# Nanobody variants against an X8 domain-containing protein

The target is an X8 domain-containing protein from Mesangiospermae.

Target sequence: MANAWICLCFLIFFYISSERNFIKVNAEMKTWCVAKPSSDQATLLDNINYACSHVDCHVLSSGCPCFTPGNLINHASVAMNLYYQANGRNYWNCNFKNSGLIVITNPSYGNCYYAYT

Starting nanobody, numbered sequentially along the chain: QVQLVESGGGLVQAEGSLRLSCLVSGDIPKANILGWYRQAPGKQREFVARINTFDATEYADSVRGRFTISKDNSKKTLYLQMGSLQPEDTAVYYCRLFVRSSYWGQGTQVTVSS

Modelled complex:
Amino acid sequence: MANAWICLCFLIFFYISSERNFIKVNAEMKTWCVAKPSSDQATLLDNINYACSHVDCHVLSSGCPCFTPGNLINHASVAMNLYYQANGRNYWNCNFKNSGLIVITNPSYGNCYYAYT
Amino acid sequence: QVQLVESGGGLVQAEGSLRLSCLVSGDIPKANILGWYRQAPGKQREFVARINTFDATEYADSVRGRFTISKDNSKKTLYLQMGSLQPEDTAVYYCRLFVRSSYWGQGTQVTVSS
């Protein structure tokens, strides 16, 4: 009876390890959510307020790298991306009333790093 | 309820300076645009200056270099520092909050004498 339990736990351990290795080998394409360049100011403000009501937008606080320079499209893009990343990078979480754009190139610049989670 | 209350208007000599304040009270969205507009007698209300939550500023050409918009988030106050004032700057000055819709103050009179 003790040997059967040890074998079962050992098989479960190898199964768990194999699942972790399999998951590790499954590469995903990195994606980010940004605002479309054509977005108007009202839409960009709405997107910031919506995203930041659901996720922590501390990265946009005064004194943080993404606060300055004051480019509203970039600020909205940072907020929209935080929301997108926090919700599993599903394509519908970047819709933002048709104002979101999924990109495969890292949109970070300067000291403003876009989250990827 | 959002309320905007302007103050600091008055009579000032040409080439003089004046600072307007706008107290913003109520629960407002964190991302917003605050601004100043003015209306002279018989004229349409016109844009003067605006500032967003991220300190990006914009000025009408007629005031660029003479006026400075700023805000103090801890005091919930928007400012307009007006310098090199001219009689053409005489107007009622209004504070504006823009998010999805606009909220306006009641206005403060600025009169510039020659």

All structures and binding outcomes here are computed predictions, not experimental measurements.

## Step 1: Ala31 to Gly, Asn52 to Gly

In the binder's CDR1, Ala31 rests against target Ile48 and hydrogen-bonds through its backbone to target Asn49. Asn52, in CDR2, grazes target Leu72. With glycine at both positions, predicted affinity falls, and the starting design remains the current lead. The variant has no reliable binding pose, possibly because glycine removes side-chain surface and loosens both loops.

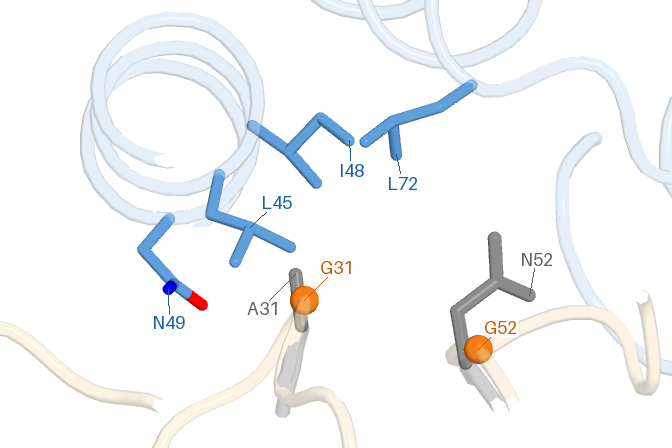
Ala31 to Gly and Asn52 to Gly, overlaid on the earlier pose near target Ile48, Asn49 and Leu72, with old side chains gray, new ones orange and target residues blue. The close-ups each come from a single predicted structure, whose polar contacts are dashed; the text goes by what most predictions agree on, which may be fewer bonds.

## Step 2: Asn32 to Phe, Phe54 to Asn, Asp55 to Gln

Binder Asn32 only brushes target Leu45. In CDR2, Phe54 lies against target Ile48, Leu60, Phe67 and His75, and Asp55 also meets Phe67. The triple swap ranks worse and cannot be placed with confidence. A small polar amide seems a poor match for the largely hydrophobic patch around Phe54, although the other swaps may contribute.

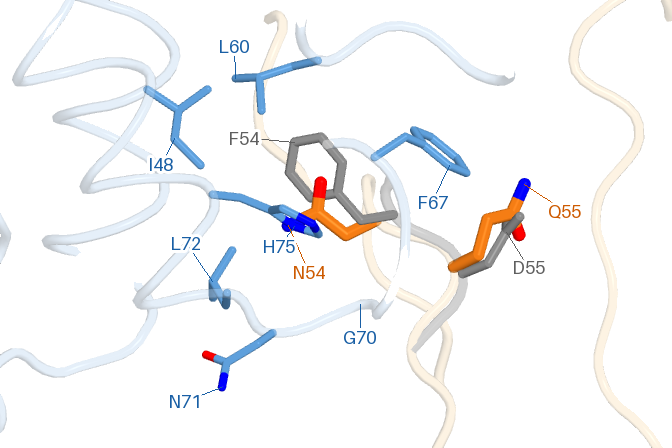
Phe54 to Asn and Asp55 to Gln, overlaid on the earlier pose beside target Ile48, Leu60, Phe67 and His75.

## Step 3: Ala31 to Val, Phe98 to Trp, Arg100 to Glu

Binder Ala31 contacts target Ile48 and Asn49. In CDR3, Phe98 covers target Ala42 and Leu45, while Arg100 forms a salt bridge with target Asp46 and lies near the like-charged Lys97. Predicted binding is reduced, with no dependable pose. Glutamate would repel Asp46, and the larger valine and tryptophan may crowd the target helix.

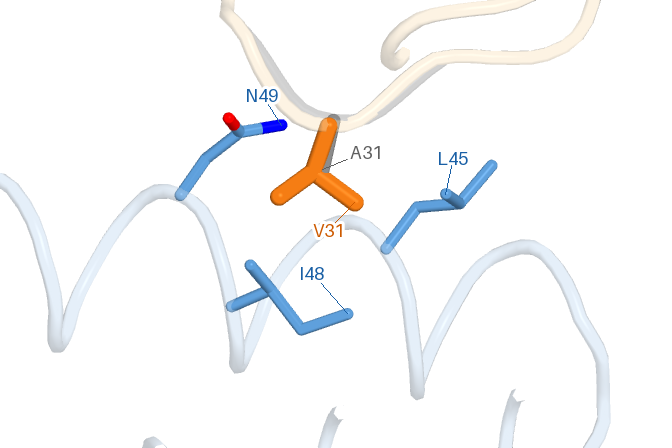
Ala31 to Val, overlaid on the earlier pose next to target Leu45, Ile48 and Asn49.

## Step 4: Asn52 to Thr, Thr53 to Ser

Both CDR2 residues have marginal contacts, Asn52 with target Leu72 and Thr53 with target Phe67. Predicted affinity rises, and this variant becomes the current lead. Neither new side chain touches the target consistently, so the contacts do not explain the gain.

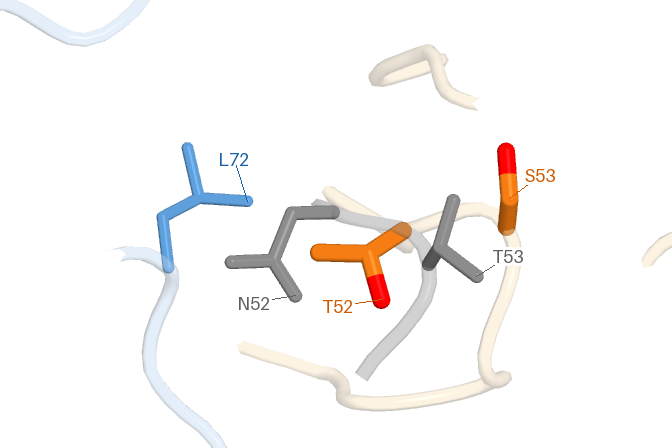
Asn52 to Thr and Thr53 to Ser near target Leu72.

## Step 5: Asn32 to Val, Ser53 to Thr

Binder Asn32 skims target Leu45, and Ser53 has no lasting partner. The pair is predicted to diminish binding and is dropped. No trustworthy pose emerges. Since the old residues offer so little contact, an effect on loop shape is plausible, but it cannot be assigned to either swap.

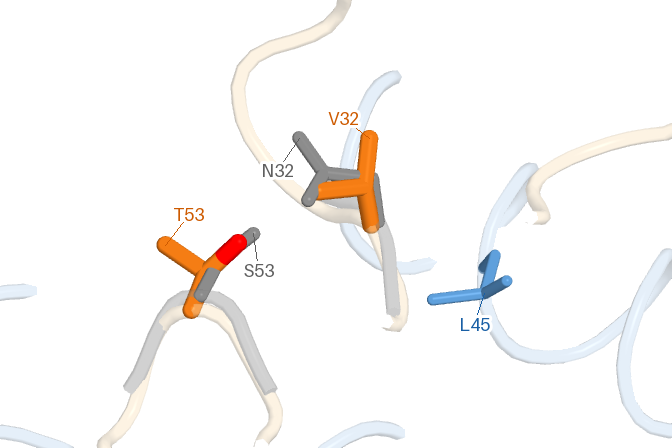
Asn32 to Val and Ser53 to Thr near target Leu45.

## Step 6: Phe54 to Ile, Val99 to Met, Arg100 to Leu

In the current lead, Phe54 contacts target Ile48 and Leu60, and Val99 lightly touches target Ala42 and Leu45. Arg100 leans on Ala42 and pairs with target Asp46. Predicted affinity falls sharply, and the pose becomes uncertain. Leucine cannot form the salt bridge and isoleucine lacks the broad face of an aromatic ring, so either loss could matter.

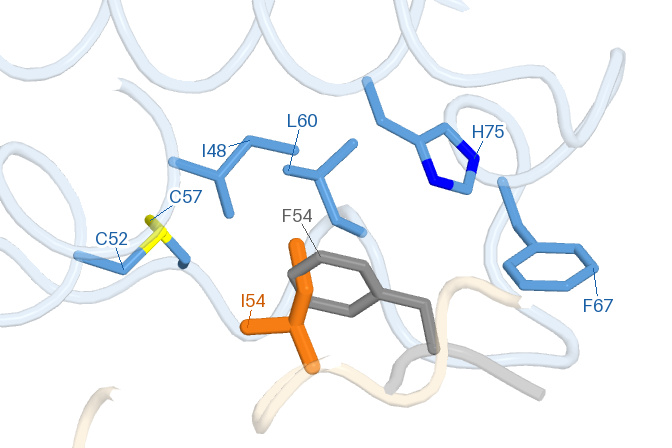
Phe54 to Ile among target Ile48, Leu60, Phe67 and His75.

## Step 7: Ala31 to Pro, Val99 to Arg

Binder Ala31 supplies a contact with target Ile48 and a backbone hydrogen bond to Asn49, whereas Val99 hardly reaches target Ala42 and Leu45. This variant ranks far worse and has no well-defined pose. Proline restricts the backbone and lacks an amide hydrogen, which may disturb the bond to Asn49. Arginine also brings a long, charged side chain close to nonpolar residues.

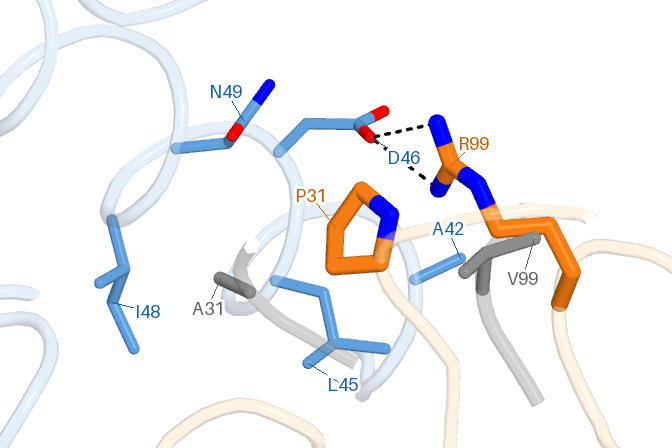
Ala31 to Pro and Val99 to Arg beside target Ala42, Leu45, Ile48 and Asn49.

## Step 8: Leu34 to Met, Thr52 to Ile, Ser53 to Thr

None of these binder residues, Leu34 in CDR1 or Thr52 and Ser53 in CDR2, holds a steady contact with the target. Predicted binding is greatly improved, and all three swaps enter the current lead.

Ile52 now rests on target Asn71. Thr53 fits against target Ile48, Leu72 and His75, and makes both backbone and side-chain hydrogen bonds with His75. Binder Phe54 also reaches target Cys57, while Arg100 loses its contact with Ala42 and Met34 has no consistent partner.

Threonine suits this spot chemically, offering a methyl group for nonpolar neighbors and a hydroxyl for hydrogen bonding. Yet the starting design has the same Thr53 without these contacts, and restoring it in step 5 accompanies a loss. Its fit therefore seems to depend on the surrounding residues, and no single swap can take the credit.

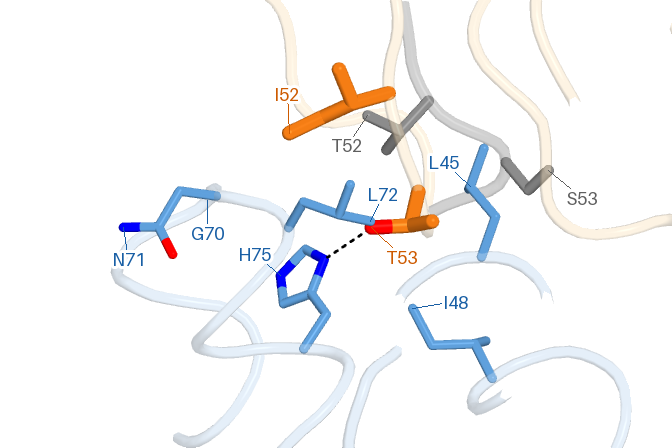
Ser53 to Thr and Thr52 to Ile beside target Ile48, Asn71, Leu72 and His75.

## Step 9: Ile52 to Tyr

Binder Ile52 sits against Asn71 in a target loop. Tyrosine here is predicted to diminish binding substantially, so isoleucine stays. Tyr52 contacts target Leu72 instead, and binder Thr53 loses its packing with Ile48 and Leu72 and its backbone bond to His75. Binder Ala31 gains a contact with target Asn49, which evidently does not compensate. The bulky ring probably displaces neighboring Thr53 from its site.

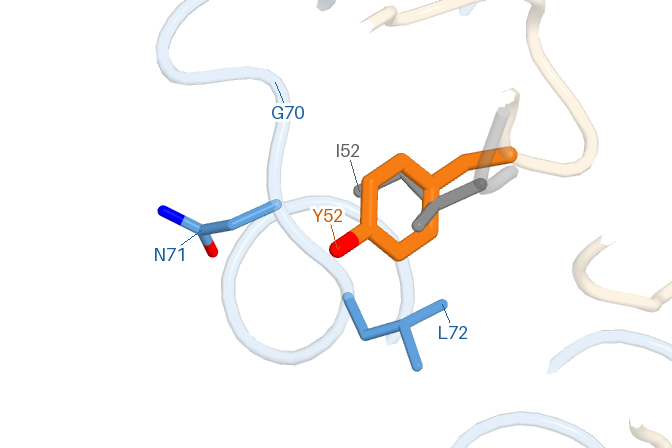
Ile52 to Tyr next to target Gly70, Asn71 and Leu72.

## Step 10: Ala31 to Phe

Binder Ala31 touches target Ile48 and bonds to Asn49 through its backbone. With phenylalanine, predicted affinity rises, and the variant takes over as the current lead. Phe31 keeps both interactions and adds packing against target Asn49 and Cys52. As this is the only swap, the gain belongs to it, probably because the ring covers helix surface beyond the reach of alanine.

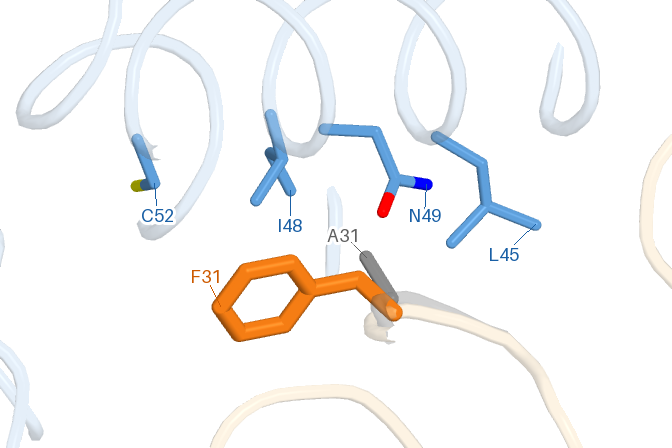
Ala31 to Phe against target Leu45, Ile48, Asn49 and Cys52.

## Step 11: Asn32 to Ile, Ala56 to His, Arg100 to Glu

Binder Asn32 makes glancing contact with target Leu45, Ala56 nestles against target Phe67 and Gly70, and Arg100 pairs with target Asp46. The combination ranks far worse, leaving no credible pose. Histidine may be too large for the space by Gly70. As in step 3, glutamate would face an acidic residue, and any attraction to target Lys97 fails to rescue the variant.

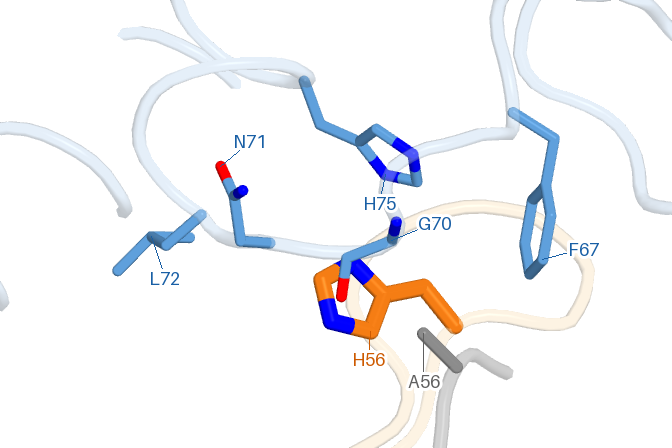
Ala56 to His near target Phe67, Gly70 and Asn71.

## Step 12: Phe31 to Asp, Asn32 to Thr, Ile52 to Val

Binder Phe31 spans target Ile48, Asn49 and Cys52, Asn32 grazes target Leu45, and Ile52 meets target Asn71. Predicted binding is strongly reduced, and the model cannot settle on a pose. Aspartate would put a charge on the surface the ring covers, and the shorter valine may fall short of Asn71. Their separate effects are unknown.

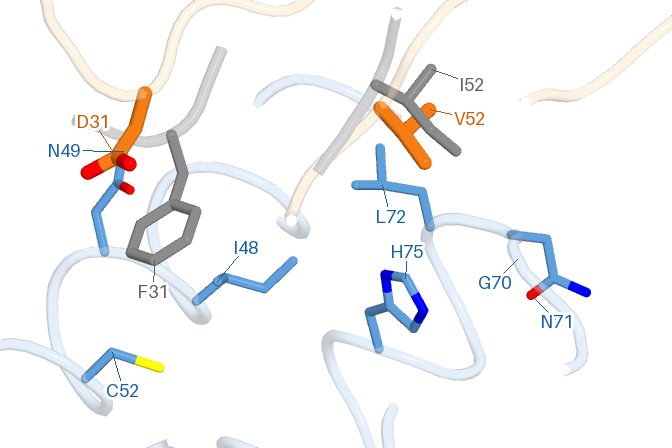
Phe31 to Asp and Ile52 to Val near target Ile48, Asn49, Cys52 and Asn71.

## Step 13: Thr53 to Phe, Phe98 to Tyr

Binder Thr53 lies against target Ile48 and Leu72 and hydrogen-bonds with His75. Phe98 covers target Gln41, Ala42 and Leu45. Predicted affinity falls steeply, with no convincing pose. Phenylalanine at 53 removes the hydroxyl and probably overfills a snug site, while tyrosine at 98 adds a polar group that may lack a partner.

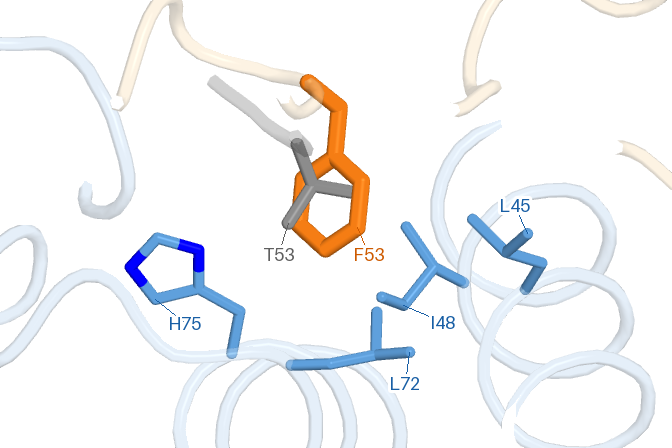
Thr53 to Phe among target Leu45, Ile48, Leu72 and His75.

## Step 14: Phe31 to Pro, Asp55 to Ser, Phe98 to Leu

Binder Phe31 engages target Ile48, Asn49 and Cys52, and Phe98 engages target Gln41, Ala42 and Leu45. Asp55 only brushes target Phe67. Together, the swaps rank far worse.

Pro31 touches Leu45 and Asn49 but gives up Ile48 and Cys52, and the backbone bonds to Asn49 from binder positions 30 and 31 both disappear. Leu98 retains only Gln41, and Ser55 has no steady contact. Although binder Ile33 picks up target Leu72, the loss of both rings and the backbone bonds likely weakens the hold on the helix.

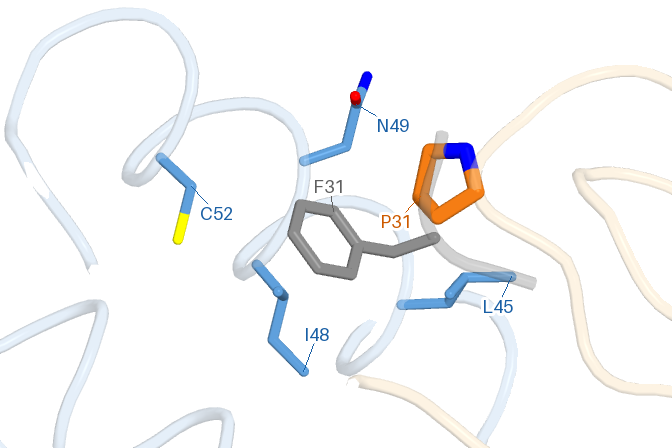
Phe31 to Pro beside target Leu45, Ile48, Asn49 and Cys52.

## Step 15: Phe31 to Gly, Phe54 to Asn, Ala56 to Thr

Binder Phe31 lies along target Ile48, Asn49 and Cys52. Phe54 sits among target Ile48, Cys57, Leu60, Phe67 and His75, with Ala56 against Phe67 and Gly70. These swaps are predicted to diminish binding greatly, and the pose is unresolved. Removing both rings around Ile48 probably sacrifices much of the hydrophobic contact, and threonine may add crowding near Gly70.

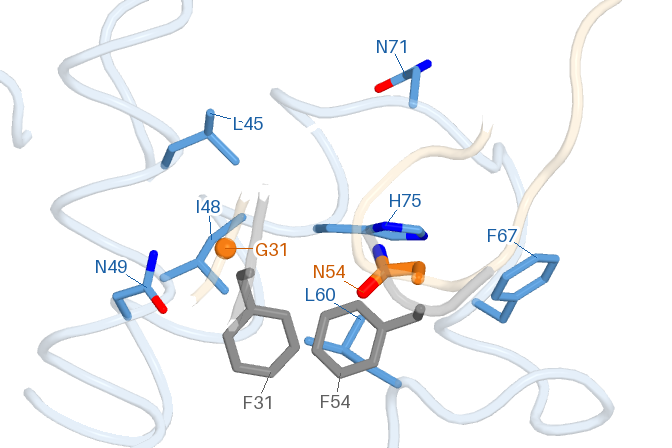
Phe54 to Asn and Phe31 to Gly, overlaid on the earlier pose near target Ile48, Asn49, Leu60, Phe67 and His75.

## Step 16: Phe31 to Leu, Ile52 to Leu

Binder Phe31 contacts target Ile48, Asn49 and Cys52, and Ile52 contacts target Asn71. With leucine at both positions, predicted binding is much reduced and no reliable pose is found. Both swaps preserve hydrophobicity, which suggests that shape matters at one or both sites: leucine lacks the flat ring of phenylalanine and branches farther from the backbone than isoleucine.

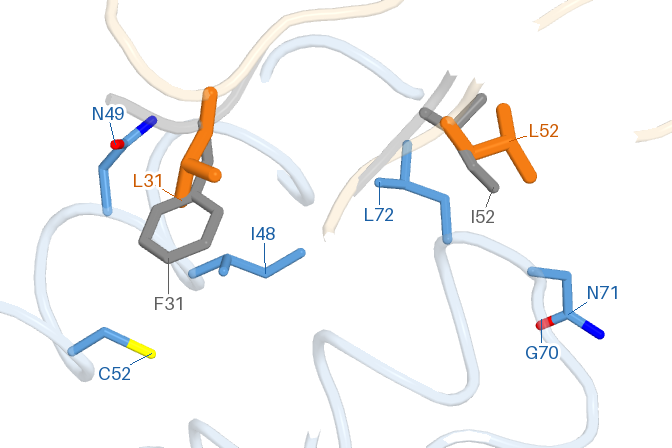
Phe31 to Leu and Ile52 to Leu near target Ile48, Asn49, Cys52 and Asn71.

## Step 17: Arg100 to Leu

Binder Arg100 forms the salt bridge with target Asp46, close to the positive charge of target Lys97. On this swap alone, predicted affinity falls sharply and the complex can no longer be modelled with confidence. The attraction to Asp46 apparently outweighs any repulsion from Lys97, consistent with the losses in steps 3, 6 and 11, which also replace this arginine.

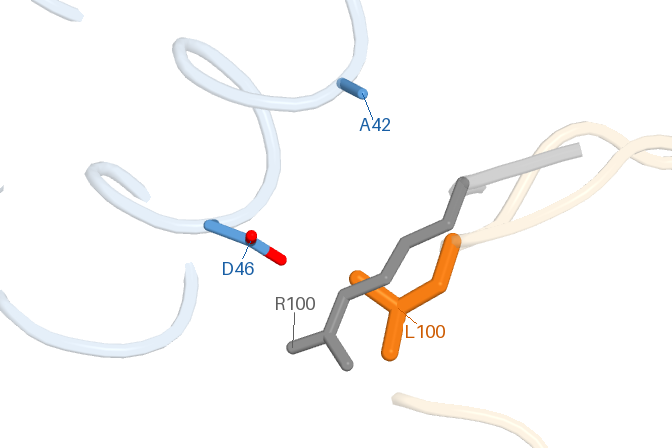
Arg100 to Leu, overlaid on the earlier pose beside target Ala42 and Asp46.

## Final design

The best design is the one from step 10, which ranks far better than the start and has a confidently predicted interface. It carries Ala31 to Phe, Leu34 to Met and Asn52 to Ile, with position 53 back at its original threonine.

Final sequence: QVQLVESGGGLVQAEGSLRLSCLVSGDIPKFNIMGWYRQAPGKQREFVARIITFDATEYADSVRGRFTISKDNSKKTLYLQMGSLQPEDTAVYYCRLFVRSSYWGQGTQVTVSS

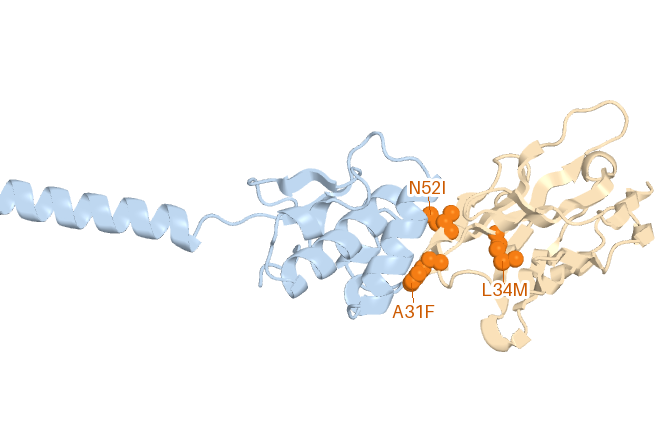
The final complex, with the target pale blue, the binder pale orange and side chains that differ from the start as orange spheres.

## What the predictions favor against this target

Along the helical stretch from target Gln41 to Cys52, the predictions favor aromatic and nonpolar cover. Binder Phe31 lies over Ile48, Asn49 and Cys52, Ile33 meets Leu45, and Phe98 covers Gln41, Ala42 and Leu45. The backbones of binder Lys30 and Phe31 hydrogen-bond to target Asn49, and a positive side chain, Arg100, pairs with target Asp46.

In CDR2, they favor a closely fitted set of shapes. Branched Ile52 rests on target Asn71, and small, hydroxyl-bearing Thr53 sits by Ile48 and Leu72 while bonding to His75. Aromatic Phe54 occupies the patch formed by target Ile48, Cys57, Leu60, Phe67 and His75, and compact Ala56 fits against Phe67 and Gly70.

Single swaps give the firmest guidance: phenylalanine over alanine at binder position 31, isoleucine over tyrosine at 52, and arginine over leucine at 100. Combined swaps argue more tentatively against proline, glycine or aspartate at 31, extra bulk at 53 or 56, replacement of the phenylalanines at 54 and 98, and a negative charge facing target Asp46.